# A nanobody against archaeal ribosomal protein L38e

A histidine near the end of the chain marks this site on the archaeal 50S ribosomal protein L38e. It lies in a loop rich in glutamate and isoleucine, beside a helix and a patch of sheet. The binder is a 126-residue nanobody. All structures and binding outcomes here are predicted computationally, not measured.

Target sequence: MEVEIKEVNIMPEEITDVEKFLEIAKTRASECRIKKSGEHVKIKLRTPSKLYTLKTDSAHAEEILKQIEIEHIEM

Starting nanobody: EVQLLESGGGLVQAGDSLRLSCAASGRGASNLNMGWFRQAPGKEREFVAAITRIFDSTYYADSVKGRFTISRDNAKNTVYLQMNSLKPEDTAIYYCAAIRRLAYSRLRRRDYYDYWGQGTQVTVSS

Computed backbone of the complex, before any changes:
Amino acid sequence: MEVEIKEVNIMPEEITDVEKFLEIAKTRASECRIKKSGEHVKIKLRTPSKLYTLKTDSAHAEEILKQIEIEHIEM
Amino acid sequence: EVQLLESGGGLVQAGDSLRLSCAASGRGASNLNMGWFRQAPGKEREFVAAITRIFDSTYYADSVKGRFTISRDNAKNTVYLQMNSLKPEDTAIYYCAAIRRLAYSRLRRRDYYDYWGQGTQVTVSS
Repeated sequence: MEVEIKEVNIMPEEITDVEKFLEIAKTRASECRIKKSGEHVKIKLRTPSKLYTLKTDSAHAEEILKQIEIEHIEM
Repeated sequence: EVQLLESGGGLVQAGDSLRLSCAASGRGASNLNMGWFRQAPGKEREFVAAITRIFDSTYYADSVKGRFTISRDNAKNTVYLQMNSLKPEDTAIYYCAAIRRLAYSRLRRRDYYDYWGQGTQVTVSS
């Protein structure tokens, strides 16, 4: 029983629709985590059933994060 | 536990410049969103500037825009506040503040920050 491997039981899903991603953040997400690798940014929202990932660049990531009310932390 | 230590305050004349430093230490000190607040005599502590951890984006109170610059040295876990064209109205105790988790809408709120330094006095005479 491993911490990161436990996420195997969560259905991962990549989302490209920013408005849908923001709706999930507002209504279902309990955690928001960020992974920045150079200009590439992954924003991850954890819900009870799925881990949603939005892939974008630094400028767009920050614009999206400004619209998310739950706190975020760097992975 | 995170600890914040300010330095660089002093007595200067209007028009002078001064640079404040805030060194962060302790577990998790490298993952902090950091800012500066100030408190003038008889007034409440107010937002001055902030720099975010992930994007290094900077935010300023309107009263200091164009005169103050916040920056960070990640190797030293230290943020700086460069204060140029100082005015008597800038006289205050300057406090370093930090928070690990970030919501942008709360960045300017003093009650949002978890960690605080002891403050450093800046006095600007006319």

Numbering is sequential along each chain. The histidine is His72, in the target loop from Ile68 to Glu74. The target's helix offers Ser58, Ala61, Glu62, Leu65 and Lys66, and its strands offer Ile34, Lys36 and Val41. The nanobody initially meets the strands and helix with CDR2, and the helix and loop with CDR3.

Each design changes the parent sequence, meaning the best nanobody so far, and is compared with it.

## Design 1: Ser57→Asn/Arg100→Lys

Ser57→Asn/Arg100→Lys is strongly disfavored by the calculation. In the parent, CDR2's Ser57 hydrogen-bonds to target Glu62, and CDR3's Arg100 rests against target Ile73. Both replacements look conservative, although asparagine is bulkier than serine and lysine lacks arginine's flat tip. The variant has no reliable placement, so contacts cannot identify the cause.

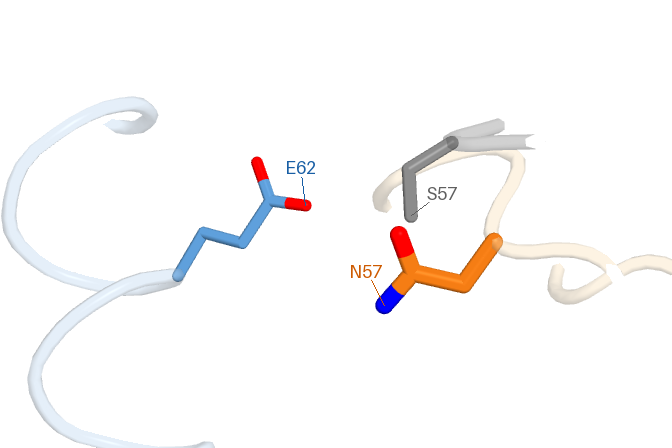
Ser57→Asn beside target Glu62, with the old side chain gray, the new one orange and target residues blue. Here and below, any dashes link polar atoms that lie close in one sampled model; the text goes by what most predictions agree on, which may be fewer bonds.

## Design 2: Asn31→Tyr/Leu102→Val/Tyr112→Pro

With Asn31→Tyr/Leu102→Val/Tyr112→Pro, predicted affinity falls. Leu102 lies against target His72 and pairs with it backbone to backbone, whereas the shorter valine only grazes the loop. Pro112 cannot supply tyrosine's hydrogen bond to target Glu71, and Tyr31 in CDR1 finds no lasting partner. Binder Tyr104 trades its bond to target Glu62 for bonds to His72 and Glu74. The lost backbone pairing is a plausible cost.

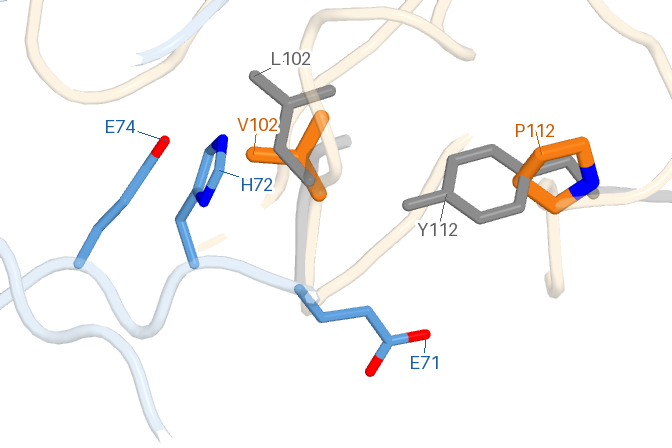
Leu102→Val/Tyr112→Pro with target Glu71, His72 and Glu74.

## Design 3: Leu102→Pro/Tyr104→Met

Leu102→Pro/Tyr104→Met brings a large predicted loss, and its docking is uncertain. Proline has no backbone NH, which could disrupt pairing with target His72. The parent's Tyr104 bridges helix and loop, touching target Glu62, Leu65, Lys66 and His72 and hydrogen-bonding to Glu62. Methionine offers neither its ring nor its hydroxyl.

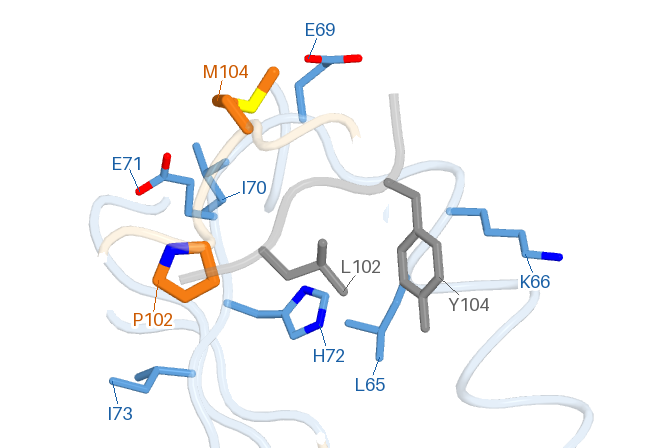
Leu102→Pro/Tyr104→Met laid onto the parent's pose, near target Leu65, Lys66 and His72.

## Design 4: Arg53→Lys/Arg101→Thr

Arg53→Lys/Arg101→Thr ranks worse. Lys53 in CDR2 sits closer against target Glu74, and Thr101 gains a hydrogen bond to target Glu71. However, threonine misses target Ile73, which the long arginine reaches. Binder Leu102 also loses its packing with His72, and Arg106 its bond to the backbone of target Glu69. The new contacts apparently do not repay these losses.

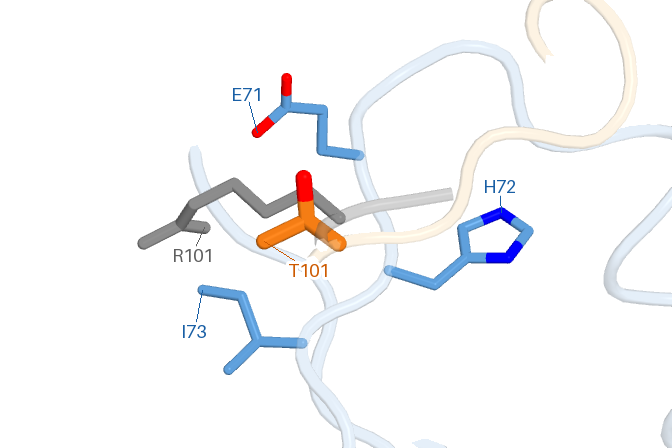
Arg101→Thr with target Glu71, His72 and Ile73.

## Design 5: Arg53→Lys/Tyr104→Ser

Arg53→Lys/Tyr104→Ser is expected to be a much weaker binder, with no dependable position on the target. Serine keeps a hydroxyl but is too short to span target Leu65 and His72. Since Lys53 still allows docking in design 4, suspicion falls mainly on the missing tyrosine.

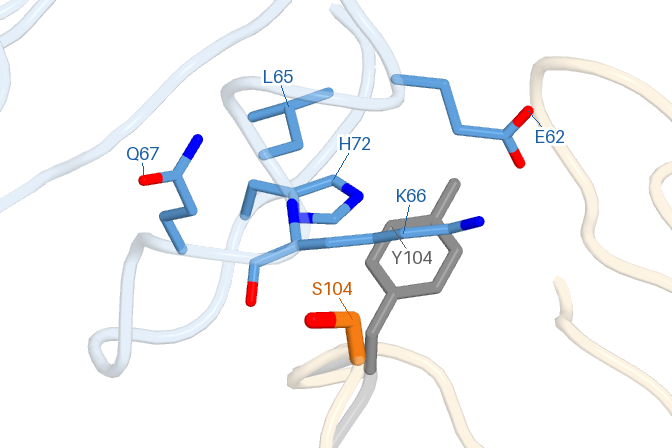
Tyr104→Ser laid onto the parent's pose, with target Glu62, Leu65, Lys66 and His72.

## Design 6: Asn31→Tyr/Ile54→Arg

Predicted affinity falls sharply for Asn31→Tyr/Ile54→Arg, and no clear binding mode emerges. The parent's Asn31 merely brushes target Glu74, while Ile54 in CDR2 nestles against target Ile34, Lys36 and Glu74. Arginine would bring positive charge beside a hydrophobic side chain and a lysine. It is the likelier problem, because design 2 docks with Tyr31.

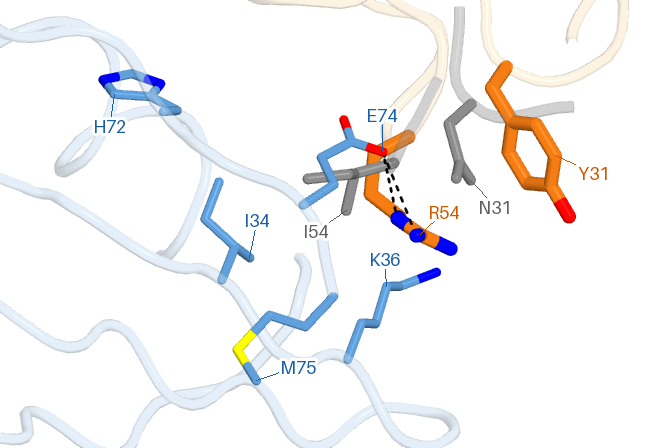
Ile54→Arg/Asn31→Tyr with target Ile34, Lys36 and Glu74.

## Design 7: Tyr59→Arg/Tyr104→Ile/Arg106→Met

Tyr59→Arg/Tyr104→Ile/Arg106→Met ranks far worse and cannot be placed with confidence. It removes both tyrosines that hydrogen-bond to target Glu62, along with the arginine that bonds to the backbone of target Glu69. Arg59 might also repel target Lys66. These effects cannot be separated.

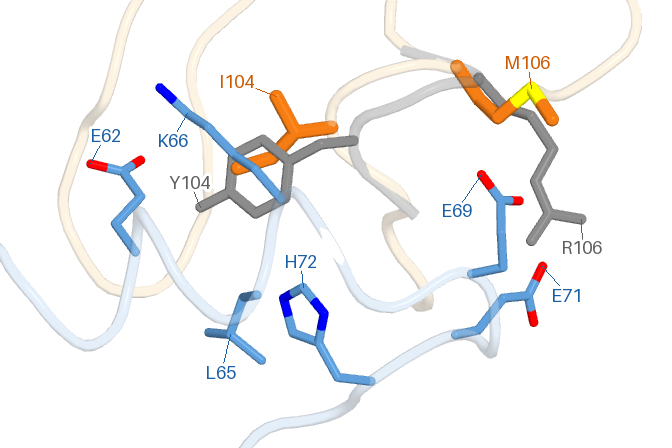
Tyr104→Ile/Arg106→Met laid onto the parent's pose, with target Glu62, Leu65, Glu69 and His72.

## Design 8: Tyr59→His/Leu102→Phe

Tyr59→His/Leu102→Phe gives a predicted gain and becomes the parent sequence. Phe102 keeps the backbone pairing with target His72 and offers it an aromatic neighbor, which may help. His59 in CDR2 only skims target Glu62 and Lys66, giving up tyrosine's hydrogen bond.

Elsewhere, binder Arg53 forms a salt bridge with target Glu74, and Ala103 meets His72. Binder Ser105 and Arg106 lose their bonds to target Glu69, and Arg101 leaves target Ile73. Neither change can be credited alone.

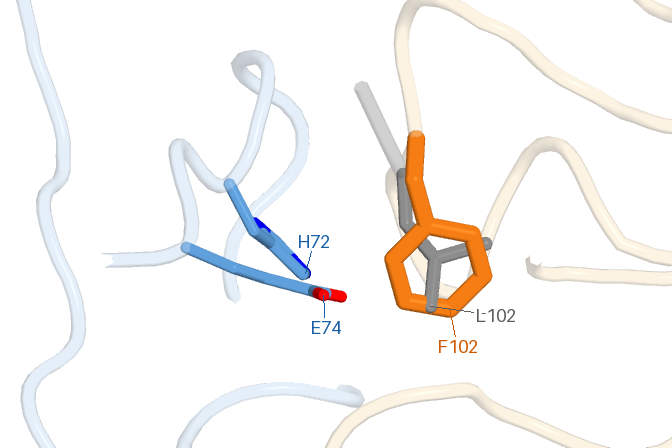
Leu102→Phe with target His72 and Glu74.

## Design 9: Asn33→Arg/Arg101→His

The calculation disfavors Asn33→Arg/Arg101→His. In CDR1, Arg33 replaces asparagine's hydrogen bond to target Glu74 with a salt bridge, and His101 adds a hydrogen bond to target Glu71. Binder Ile54 gains a backbone bond to Glu74, but Arg53 loses its packing there. The arginines may compete for one carboxylate, though the contacts do not clearly explain the result.

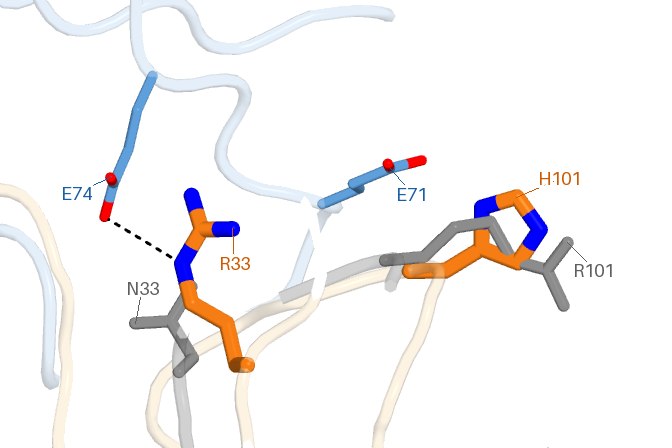
Arg101→His/Asn33→Arg with target Glu71 and Glu74.

## Design 10: Phe55→His/Ala103→Asp

For Phe55→His/Ala103→Asp the predicted loss is large, and the pose is unresolved. Phe55 in CDR2 covers target Lys36, Val41, Ser58, Ala61, Glu62 and Leu65, a partly hydrophobic surface that may suit polar histidine poorly. Asp103 replaces an alanine touching target His72, putting negative charge beside an already acidic loop.

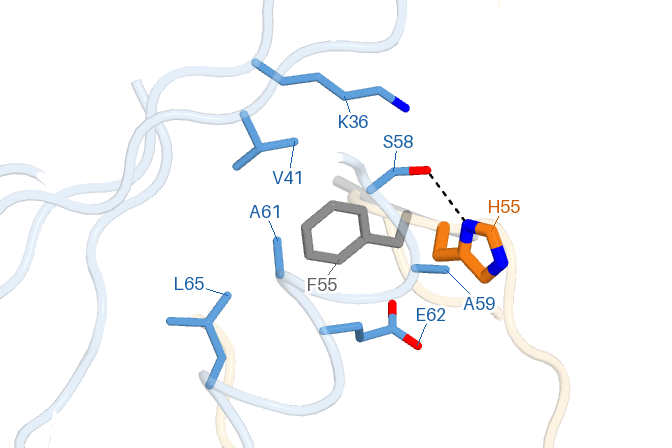
Phe55→His with target Lys36, Val41, Ala61 and Leu65.

## Design 11: Phe102→Trp/Tyr104→Gln

Phe102→Trp/Tyr104→Gln ranks much worse, without a trustworthy model of the complex. Tryptophan enlarges the ring beside target His72, while glutamine removes the flat surface lying against target Leu65 and Lys66. With Tyr104 also gone, the result says little about tryptophan itself.

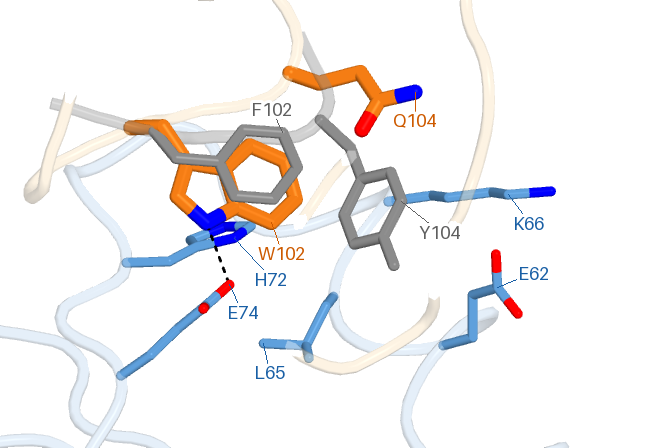
Phe102→Trp/Tyr104→Gln with target Glu62, Leu65, Lys66 and His72.

## Design 12: Phe55→Pro/Ala103→Leu

Phe55→Pro/Ala103→Leu is favored by the calculation and is carried forward as the parent sequence. Compact, nonpolar Pro55 keeps the contacts with the target helix but gives up Lys36 and Val41, and binder Ile54 now reaches Val41 instead. Leu103 lies along target Glu69, Ile70 and Glu71, where alanine touches only His72.

Binder Arg101 regains target Ile73, and Phe102 meets target Ile34. Binder Ser57 and Tyr104 lose their hydrogen bonds to target Glu62, and Arg53 loses some packing with Glu74. Broader nonpolar contact may outweigh these losses.

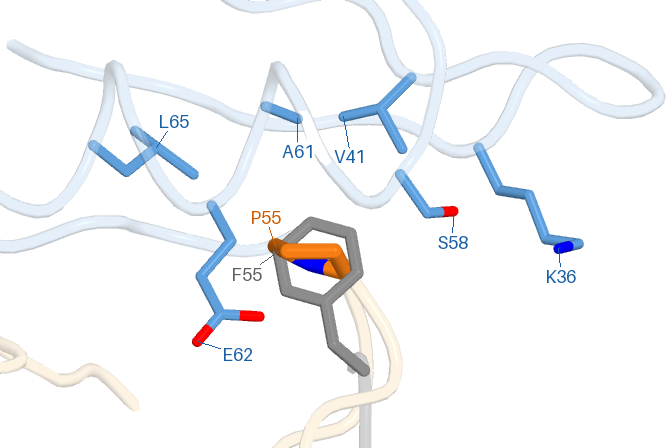
Phe55→Pro with target Val41, Ser58, Ala61, Glu62 and Leu65.

## Design 13: Arg53→Lys/Leu103→Ile/Tyr104→Gln

A steep predicted loss follows Arg53→Lys/Leu103→Ile/Tyr104→Gln, whose placement is unreliable. The changes alter the side chain bridging to target Glu74, move the branch of the one along target Ile70, and remove the ring between helix and loop. The parent's Tyr104 no longer bonds to target Glu62, so any value it has probably lies in packing.

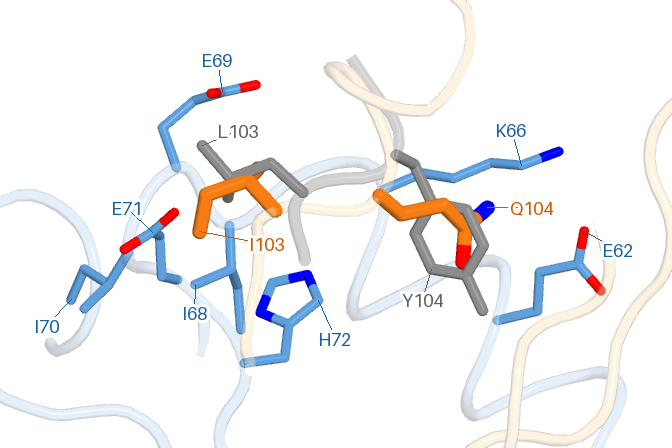
Leu103→Ile/Tyr104→Gln laid onto the parent's pose, with target Glu62, Lys66, Ile70 and His72.

## Design 14: Ser30→Gly/His59→Val/Tyr112→His

Ser30→Gly/His59→Val/Tyr112→His is expected to be a stronger binder, and it becomes the parent sequence. Position 30 in CDR1 makes no persistent target contact before or after. Val59 drops histidine's faint touch with target Glu62, and His112 only brushes target Glu71, losing tyrosine's hydrogen bond. Binder Ser57 recovers its bond to Glu62, but the contacts otherwise leave the predicted gain unexplained.

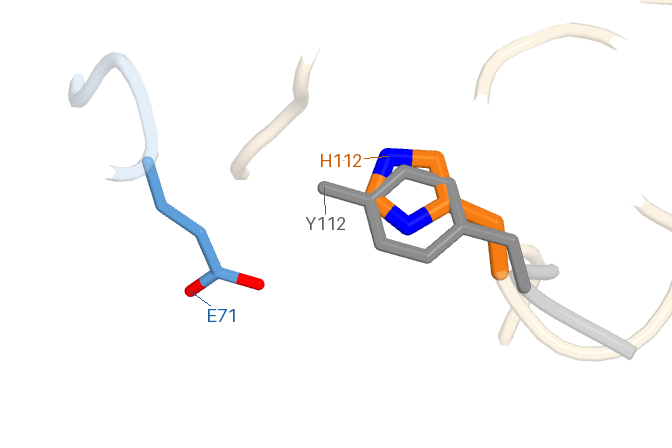
Tyr112→His with target Glu71.

## Design 15: Arg100→Gly/Phe102→Lys/Leu103→Phe

With Arg100→Gly/Phe102→Lys/Leu103→Phe, predicted affinity drops steeply and the nanobody docks differently. Gly100 loses arginine's light contact with target His72, and Lys102 only grazes target Glu71. Phe103 takes over the backbone pairing with His72 and lies along the loop from Glu69 to His72. This shift by one residue may put the rest of the interface out of register.

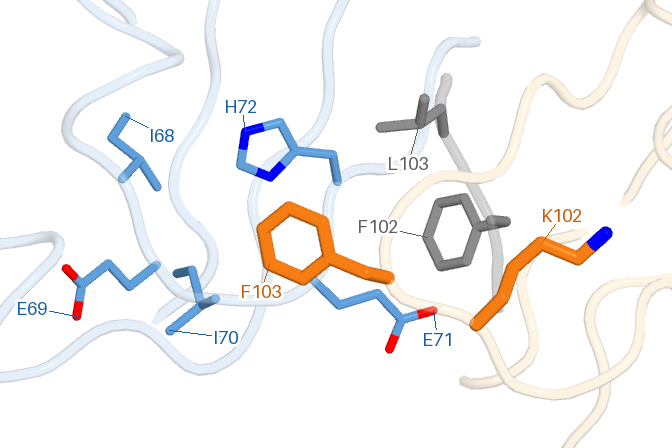
Leu103→Phe/Phe102→Lys with target Ile68 to His72, the parent laid onto the variant's pose.

## Design 16: Arg53→Lys/Pro55→Glu/Leu103→Ile

The calculation strongly disfavors Arg53→Lys/Pro55→Glu/Leu103→Ile and finds no convincing docking. Glu55 would put a carboxylate near target Leu65 and the like-charged Glu62. Lys53 and Ile103 may also disturb the salt bridge to target Glu74 and the fit along Ile70, so the cause remains open.

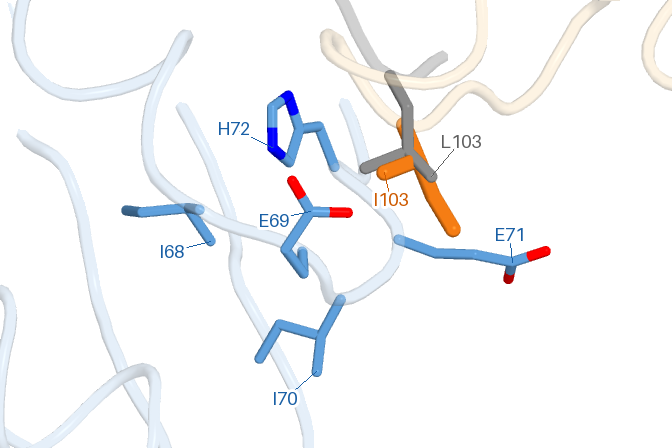
Leu103→Ile with target Ile68 to His72.

## Design 17: Pro55→Thr/Tyr104→His

Pro55→Thr/Tyr104→His ranks far worse, and its position on the target is uncertain. Threonine brings a hydroxyl and a freer backbone to the contact with target Ala61 and Leu65. Histidine keeps a ring at 104, but a smaller, more polar one that may not span helix and loop.

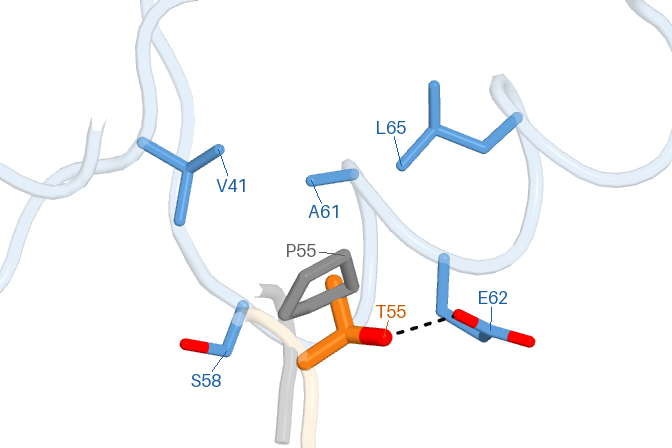
Pro55→Thr with target Val41, Ser58, Ala61, Glu62 and Leu65.

## The resulting nanobody

Design 14 is the best overall. It carries Ser30→Gly/Phe55→Pro/Tyr59→Val/Leu102→Phe/Ala103→Leu/Tyr112→His, ranks far better than the start and has a confidently predicted interface.

Final sequence: EVQLLESGGGLVQAGDSLRLSCAASGRGAGNLNMGWFRQAPGKEREFVAAITRIPDSTVYADSVKGRFTISRDNAKNTVYLQMNSLKPEDTAIYYCAAIRRFLYSRLRRRDHYDYWGQGTQVTVSS

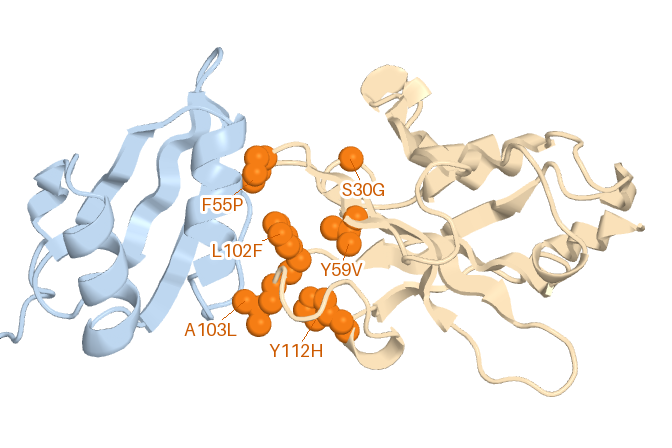
The whole final complex, with the target pale blue, the binder pale orange and side chains that differ from the start as orange spheres.

## What the predictions favor on L38e

In CDR3, the predictions favor Phe102 paired backbone to backbone with target His72, Leu103 along target Glu69 to Glu71, and Tyr104 spanning helix and loop. Every design replacing Tyr104 ranks far worse, although each carries other changes too. The long Arg101 reaches target Glu71 and Ile73, and small, polar Ser105 bonds to Glu69.

In CDR2, they favor nonpolar Ile54 against the target strands and Pro55 against the helix, flanked by Arg53 bridging to target Glu74 and Ser57 bonding to Glu62. Binder positions 59 and 112 can do without their tyrosine hydrogen bonds.

The predictions argue against polar or charged side chains at 54 and 55, acid at 103, and changes that break or shift the pairing at 102, though none is tested alone. Added bonds to the target's glutamates do not by themselves signal a predicted gain. The better-ranked designs keep close nonpolar packing and the backbone pairing with His72.